Q: The target is a bacterial alpha/beta fold family hydrolase: MNTKNKNAIILHGTADSPNDFWFPSLKKDLEAQGYEVWLPELPNAKFPNRKDWLSFLLENGTFAENTVIIGHSAGAQIILSLLEKLEVKIKQAIMVSGYAKALRREEGSEKNVDEYNWEAIKPKCEKFIFINSDNDPWTCDDTQGRIMFDKLGGMQIILHEGHMGSNYCNQPYKEFPLLSKLID

The starting minibinder is: MFLEEFLAKTDEELAAMSREEAKDLAIEAQSYAFNQFDDPESPEAKEYNAKKQILWDVLGGNAPP

Predicted complex (target, then binder):
Amino acid sequence: MNTKNKNAIILHGTADSPNDFWFPSLKKDLEAQGYEVWLPELPNAKFPNRKDWLSFLLENGTFAENTVIIGHSAGAQIILSLLEKLEVKIKQAIMVSGYAKALRREEGSEKNVDEYNWEAIKPKCEKFIFINSDNDPWTCDDTQGRIMFDKLGGMQIILHEGHMGSNYCNQPYKEFPLLSKLID
Amino acid sequence: MFLEEFLAKTDEELAAMSREEAKDLAIEAQSYAFNQFDDPESPEAKEYNAKKQILWDVLGGNAPP
Repeated sequence: MNTKNKNAIILHGTADSPNDFWFPSLKKDLEAQGYEVWLPELPNAKFPNRKDWLSFLLENGTFAENTVIIGHSAGAQIILSLLEKLEVKIKQAIMVSGYAKALRREEGSEKNVDEYNWEAIKPKCEKFIFINSDNDPWTCDDTQGRIMFDKLGGMQIILHEGHMGSNYCNQPYKEFPLLSKLID
Repeated sequence: MFLEEFLAKTDEELAAMSREEAKDLAIEAQSYAFNQFDDPESPEAKEYNAKKQILWDVLGGNAPP
């Protein structure tokens, strides 16, 4: 069997950058494993827009059967939209502190039910991993991970590690060695 | 509707929120905005994002996910 180029895509969250938290450390670890790693600065990261992020990724990304995508927070959420639109099946998606449903604060606020086509998403990725903390200060907690796991299957990992990278919590989280162990 | 309710909050009301109130509202506002605007350069989207910035300032300049 010939050696195929394998690539990884690392997606930061709202108002973050490629230089934040564990993103550079994971890039380095995956490069050492032979991955070609794309860790872009997502457009208008301070005020992200799903349509703009999705268009950017579809226009600039490389997606194939051996692609792994790792996203943090809003960068994890966008993976769902991306998979819905892809015409190929990727190897693995890892959603760190991700969420699928809108976060509600008040009874009677805007209803934001499932807006994803889960039937379209599920066949687009061979292996899903959802990593959420039960003490996430932004409520991107294990209940969000459970929603995605119930829809897509794979693996749910529940930690007690806050947002796994947050300036709000003074959580620099410069390394996350679990991630490279979860990536083949 | 959340959009109408959010835009109806004055800048003074937003800036006067406690850190906990601002955090709760900012989380909901970010989740809503990510999914809702077709044109992020529209006047409505710009007003919305300006109000979000006020919440972030209450939070010490930190954006929610």

A: All structures and binding changes discussed here are computational predictions, not experimental observations.

Q: What do the binder substitutions R19N and L59Q do?

A: L59 rests against target Y168, which R19 only grazes. The design scores below the start, which remains the incumbent, meaning the best so far. No reliable pose emerges, but polar glutamine may suit the aromatic ring less well than leucine.

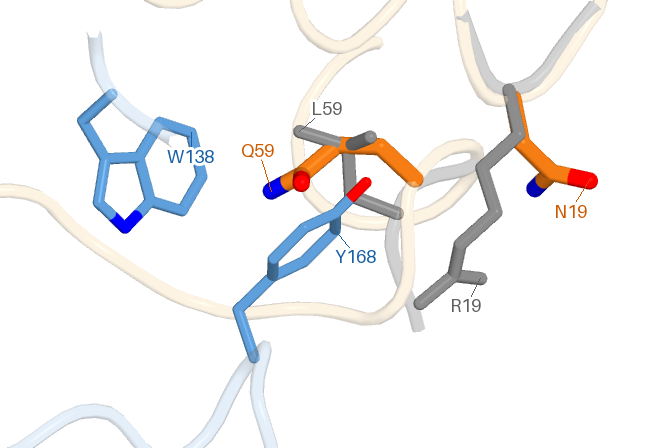
L59Q and R19N overlaid on the earlier pose near target W138 and Y168, with old side chains gray, new ones orange and target residues blue. Dashes in these pictures mark polar contacts in a single prediction; the text counts only contacts that most of the models share.

Q: How about N49G, Q53M and P64R?

A: In the binder's fourth helix, N49 contacts target F47 and Q53 hydrogen-bonds to target K46, while P64 in the tail lies against target W138. Predicted affinity is much lower, and the binding mode is uncertain. Glycine may loosen the helix, and methionine cannot replace glutamine's hydrogen bonding.

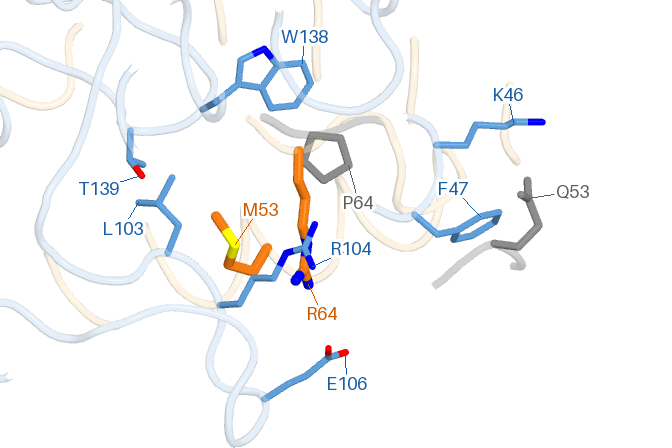
P64R and Q53M with target K46, F47 and W138.

Q: What happens with I27Q and N49Q?

A: I27, in the binder's third helix, nestles against target L103, R105 and W138, and binder N49 meets target F47. The predicted effect is negative. The new contacts are unresolved, though glutamine at 27 plausibly fits that largely hydrophobic patch poorly.

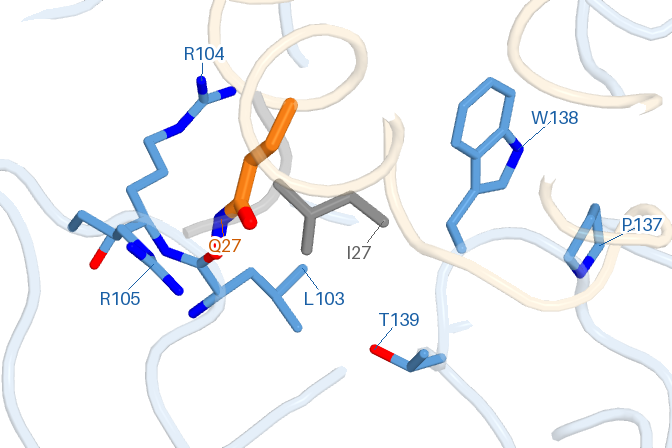
I27Q beside target L103, R105 and W138.

Q: And K23T, F34Y and A63L?

A: K23 hydrogen-bonds to the backbone of target P137 and touches W138 and Y168. F34 sits among target P48, N49, R50, W53, Q77 and I78, while A63 makes only glancing contact. The combination is predicted to be severely damaging, with no dependable pose. Threonine may be too short, or tyrosine's hydroxyl awkward in the pocket, but neither is tested alone.

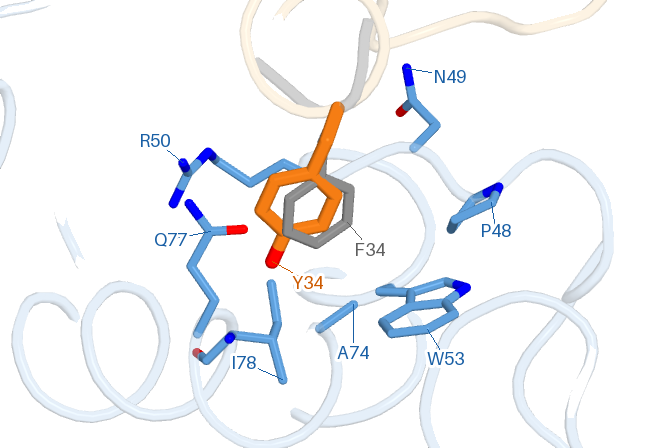
F34Y overlaid on the earlier pose among target P48, R50, W53 and Q77.

Q: What about E28R, Q36H and N49Q?

A: E28 hydrogen-bonds to target S109, Q36 has no stable partner, and binder N49 touches target F47. This design scores far above the start and becomes the incumbent, carrying all three substitutions forward. The binder shifts: R28 lies against target R104 and forms a salt bridge with E106, H36 meets target G108, and Q49 keeps the F47 contact. Binder D24 also pairs with target R104. Better charge matching along this target loop is a likely contributor, though no substitution is isolated.

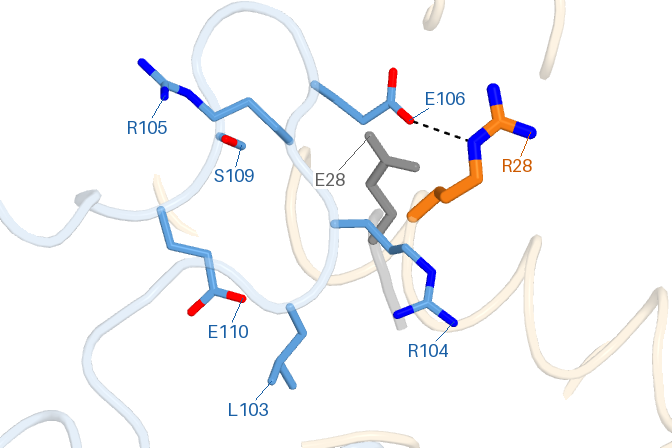
E28R near target R104, E106 and S109.

Q: How do S31D, H36Q and P65A fare?

A: S31 hydrogen-bonds to the target backbone at R104 and E110, H36 touches target G108, and terminal P65 fits against target Y99, L103, W138 and C140. The design is far inferior by the score. D31 and Q36 contact target K111, and D31 also meets A102, but A65 has no lasting partner. Losing the proline ring's hydrophobic contacts may be costly.

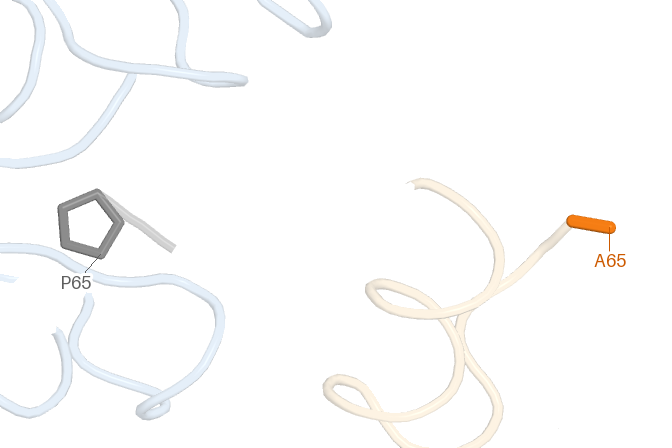
P65A, with the old binder overlaid on the new pose.

Q: What comes of F2L, A45M and K52H?

A: F2, in the binder's first helix, touches target E106, while A45 and K52 both meet target F47. The predicted effect is strongly negative. L2 still reaches E106, but M45 loses steady contact and H52 only brushes F47, suggesting that this target ring is less well covered.

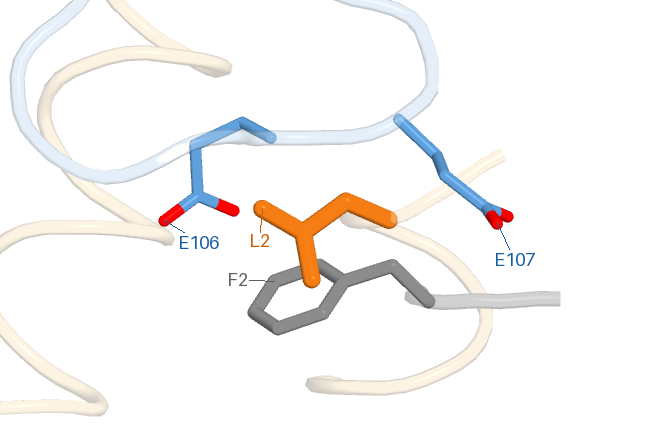
F2L near target E106 and E107.

Q: Suppose the substitutions are K23L, S31R and K52Y?

A: K23 and S31 hydrogen-bond to the target backbone, and K52 leans on target F47. Predicted affinity is lower. In a shifted pose, L23 keeps target W138 and Y168 but cannot bond to P137, and Y52 merely skims target K46. R31 forms a salt bridge with target E106 as binder R28 loses its own, so the added arginine may only replace an existing interaction.

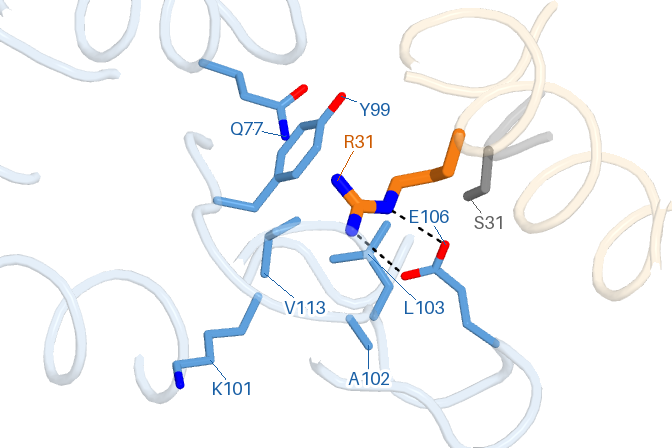
S31R among target Y99, L103 and E106.

Q: What do F34M and Q49A give?

A: F34 contacts target P48, R50, A74 and E110, with a backbone hydrogen bond to R50, and Q49 touches target F47. The design scores far below the incumbent and cannot be placed reliably. Flexible methionine may fill the pocket less well than a flat ring, and alanine offers F47 less surface.

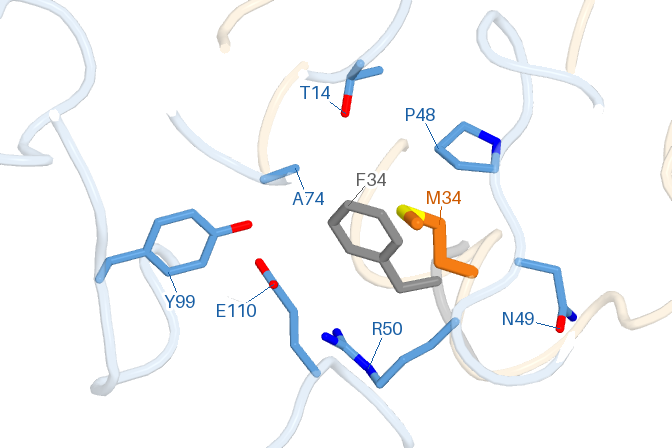
F34M overlaid on the earlier pose near target P48, R50 and A74.

Q: And I27R, F34W and F37Y?

A: I27 touches target L103, R104 and W138, F34 occupies the pocket by target R50, and F37, in the loop after the third helix, meets target F47. Together they are predicted to be very damaging. The pose moves, and R27 bonds to the backbone of target W138, W34 to target Q77, and Y37's backbone to target N49. However, binder positions 2, 27, 31 and 32 lose contacts along target L103 to E107, which may outweigh the new hydrogen bonds.

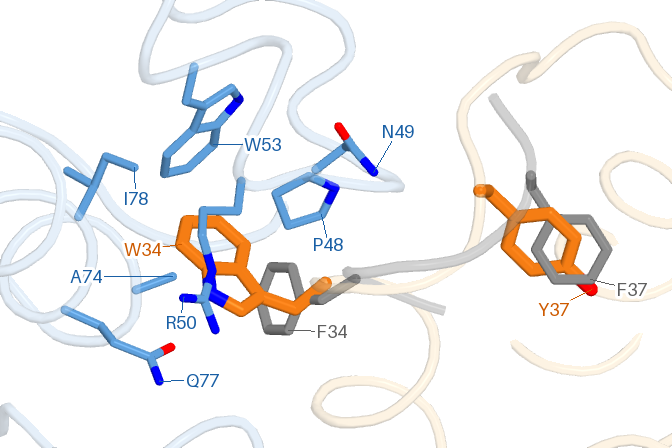
F34W and F37Y with target N49, R50, W53 and Q77.

Q: How about Y32F, L59Q and A63K?

A: Y32 lies against target E106 and E107, L59 against target W138 and Y168, and A63 against target T14. Predicted affinity is far lower, with no trustworthy pose. Both designs containing L59Q lose ground, hinting that 59 prefers a hydrophobic residue, although other substitutions accompany it each time.

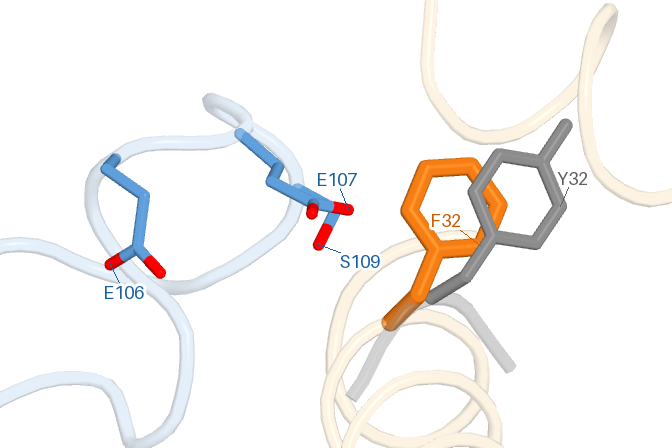
Y32F beside target E106, E107 and S109.

Q: What is the effect of R19E and P65N?

A: R19 contacts target Y168, and P65 sits against target Y99, L103, W138 and C140. The design is inferior by the score, even though N65 hydrogen-bonds to target D16, S73, W138, H163, G165 and S166. Polar groups must shed water to form such bonds, so these may not repay the lost proline packing.

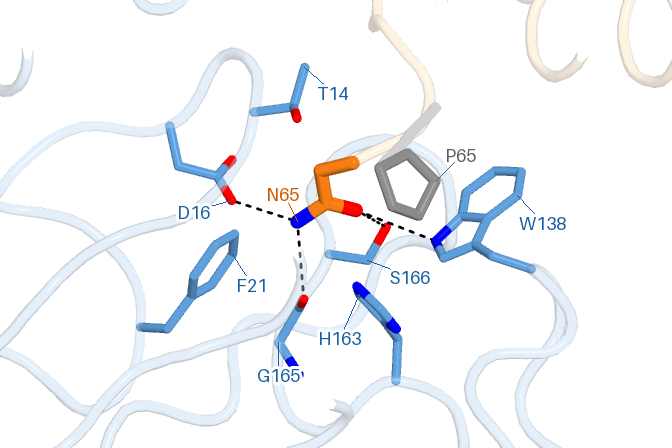
P65N near target D16, W138 and S166, with the old binder overlaid on the new pose.

Q: What happens with I27L and P40T?

A: I27 touches target L103, R104 and W138, and the binder's loop residue P40 touches target F47. The pair is predicted to be advantageous, and both substitutions pass into the new incumbent. L27 retains L103 and R104, while T40 keeps F47, adds target N49 and hydrogen-bonds to target D52. Binder F37 and Q49 gain hydrogen bonds nearby. Threonine's hydroxyl may help secure this region, but its share cannot be separated from leucine's.

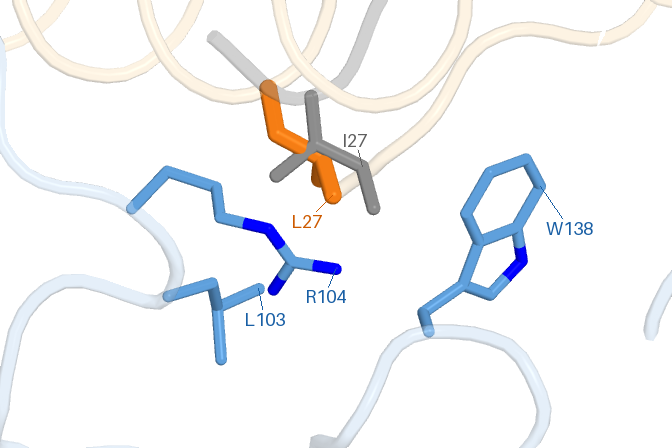
I27L beside target L103, R104 and W138.

Q: How do F2L, Y32L and N35D compare?

A: F2 and Y32 both contact target E106, and N35 hydrogen-bonds to target R50. The predicted effect is sharply negative. D35 gains a salt bridge with R50, but neither leucine holds a steady contact. The aromatic rings may supply reach and surface that the new charge pair cannot make up for.

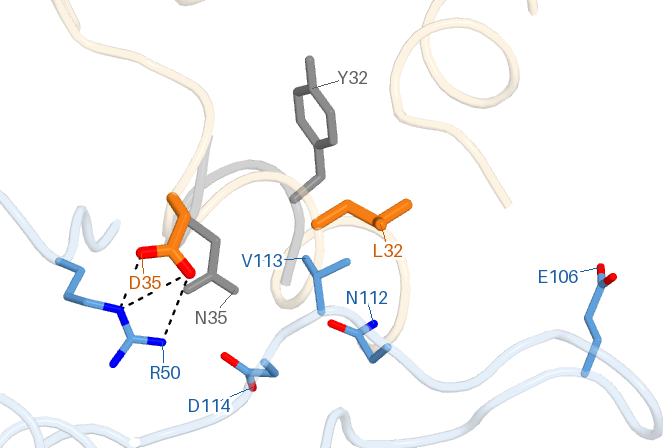
N35D and Y32L with target R50 and E106.

Q: What about L27W and W56Y?

A: L27 meets target L103 and R104, while W56, in the fourth helix, meets target A15 and K46. This design scores below the incumbent. W27 adds target W138 and T139, and Y56 trades A15 for target F47 and a bond to K46's backbone. Binder K23 loses its bond to target P137, and binder R28 sits close to the like-charged target R104. The bulkier residue at 27 may disturb its neighbours.

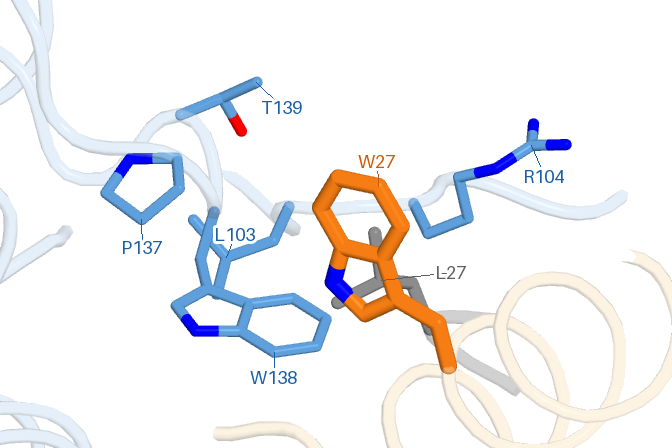
L27W among target L103, R104, W138 and T139.

Q: And L27I, L59I and A63R?

A: L27 rests on target L103 and R104, L59 rests on target Y168, and A63 grazes target T14, A15 and W138. Predicted affinity is much lower. The binder repositions: I27 exchanges R104 for W138, I59 keeps Y168, and R63 scarcely reaches target N170. Binder T40 also loses its bond to target D52. Since earlier incumbents accommodate I27, the other substitutions may contribute to so large a drop.

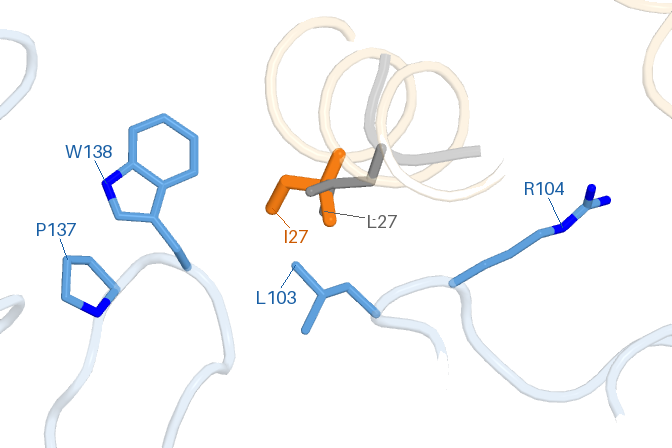
L27I near target L103, R104 and W138.

Q: What do Y48E and A63L do?

A: Y48, in the fourth helix, lies against target F47, while A63 has only light contacts. The pair is predicted to be highly damaging. L63 reaches target A15 and K46, but E48 has no stable partner, and binder A33, F37 and T40 all lose F47. Disrupted packing around that ring is a plausible cause, even though binder K52 now touches it.

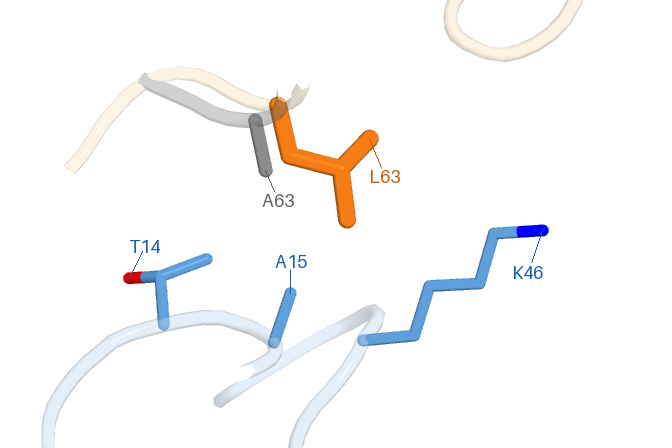
A63L with target T14, A15 and K46.

Q: How do F2I, Q30M and S31D fare?

A: F2 touches target E106, S31 hydrogen-bonds to it, and Q30 contacts target P48. By the score, the design is greatly inferior. I2 keeps its contact, but M30 and D31 hardly engage the target, and binder P65 loses target Y99 and L103. Aspartate may be repelled by E106, consistent with the other design containing S31D, though neither isolates it.

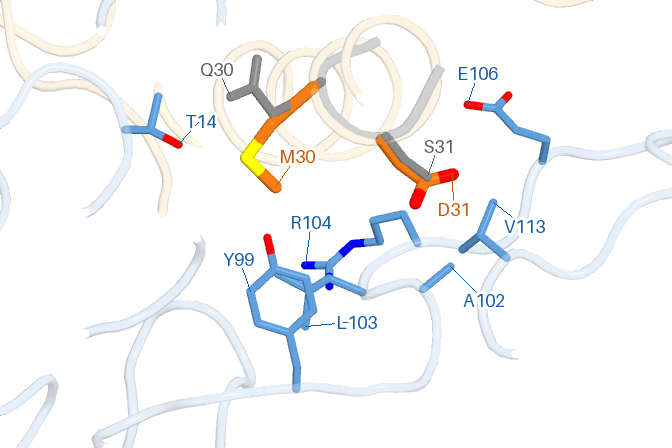
S31D and Q30M near target Y99, A102, L103 and E106.

Q: Which design is best overall?

A: The incumbent carrying I27L, E28R, Q36H, P40T and N49Q, which scores far above the start and has a confidently predicted interface.

Its sequence is: MFLEEFLAKTDEELAAMSREEAKDLALRAQSYAFNHFDDTESPEAKEYQAKKQILWDVLGGNAPP

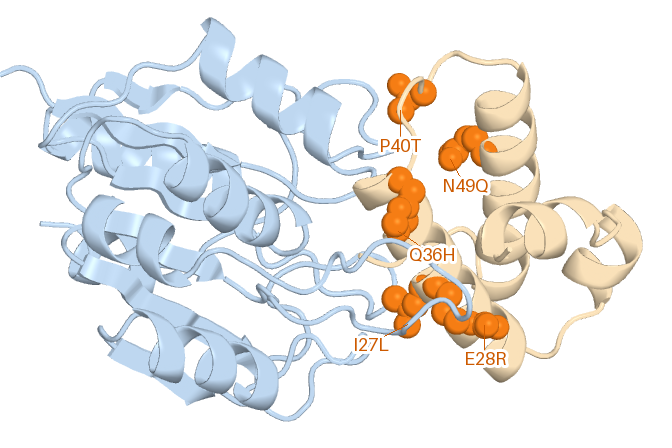
The whole final complex, with the target pale blue, the binder pale orange and side chains that differ from the start as orange spheres.

Q: What does this target want from a binder?

A: Because the substitutions come in groups, the preferences are inferences. In the binder's third helix, the predictions favor phenylalanine at 34 for the pocket around target P48, R50 and W53, a medium-sized hydrophobic residue at 27 against target L103, and lysine at 23 to reach target P137's backbone. They also favor complementing the target's charged R104 to E106 stretch, with aspartate at 24, arginine at 28, a small hydrogen-bond donor at 31 and aromatic rings at 2 and 32.

Target F47 is best surrounded by binder A33, F37, T40, A45, Y48 and Q49, with T40 also bonding to target D52. Toward the binder's end, the predictions favor tryptophan at 56, leucine at 59 against target Y168, and prolines at 64 and 65 against target W138.

They disfavor designs with polar or very bulky residues at 27, charge at 31, large side chains at 63, or replacements for F34 and the terminal prolines. Above all, they favor keeping the existing packing over trading it for extra hydrogen bonds or salt bridges.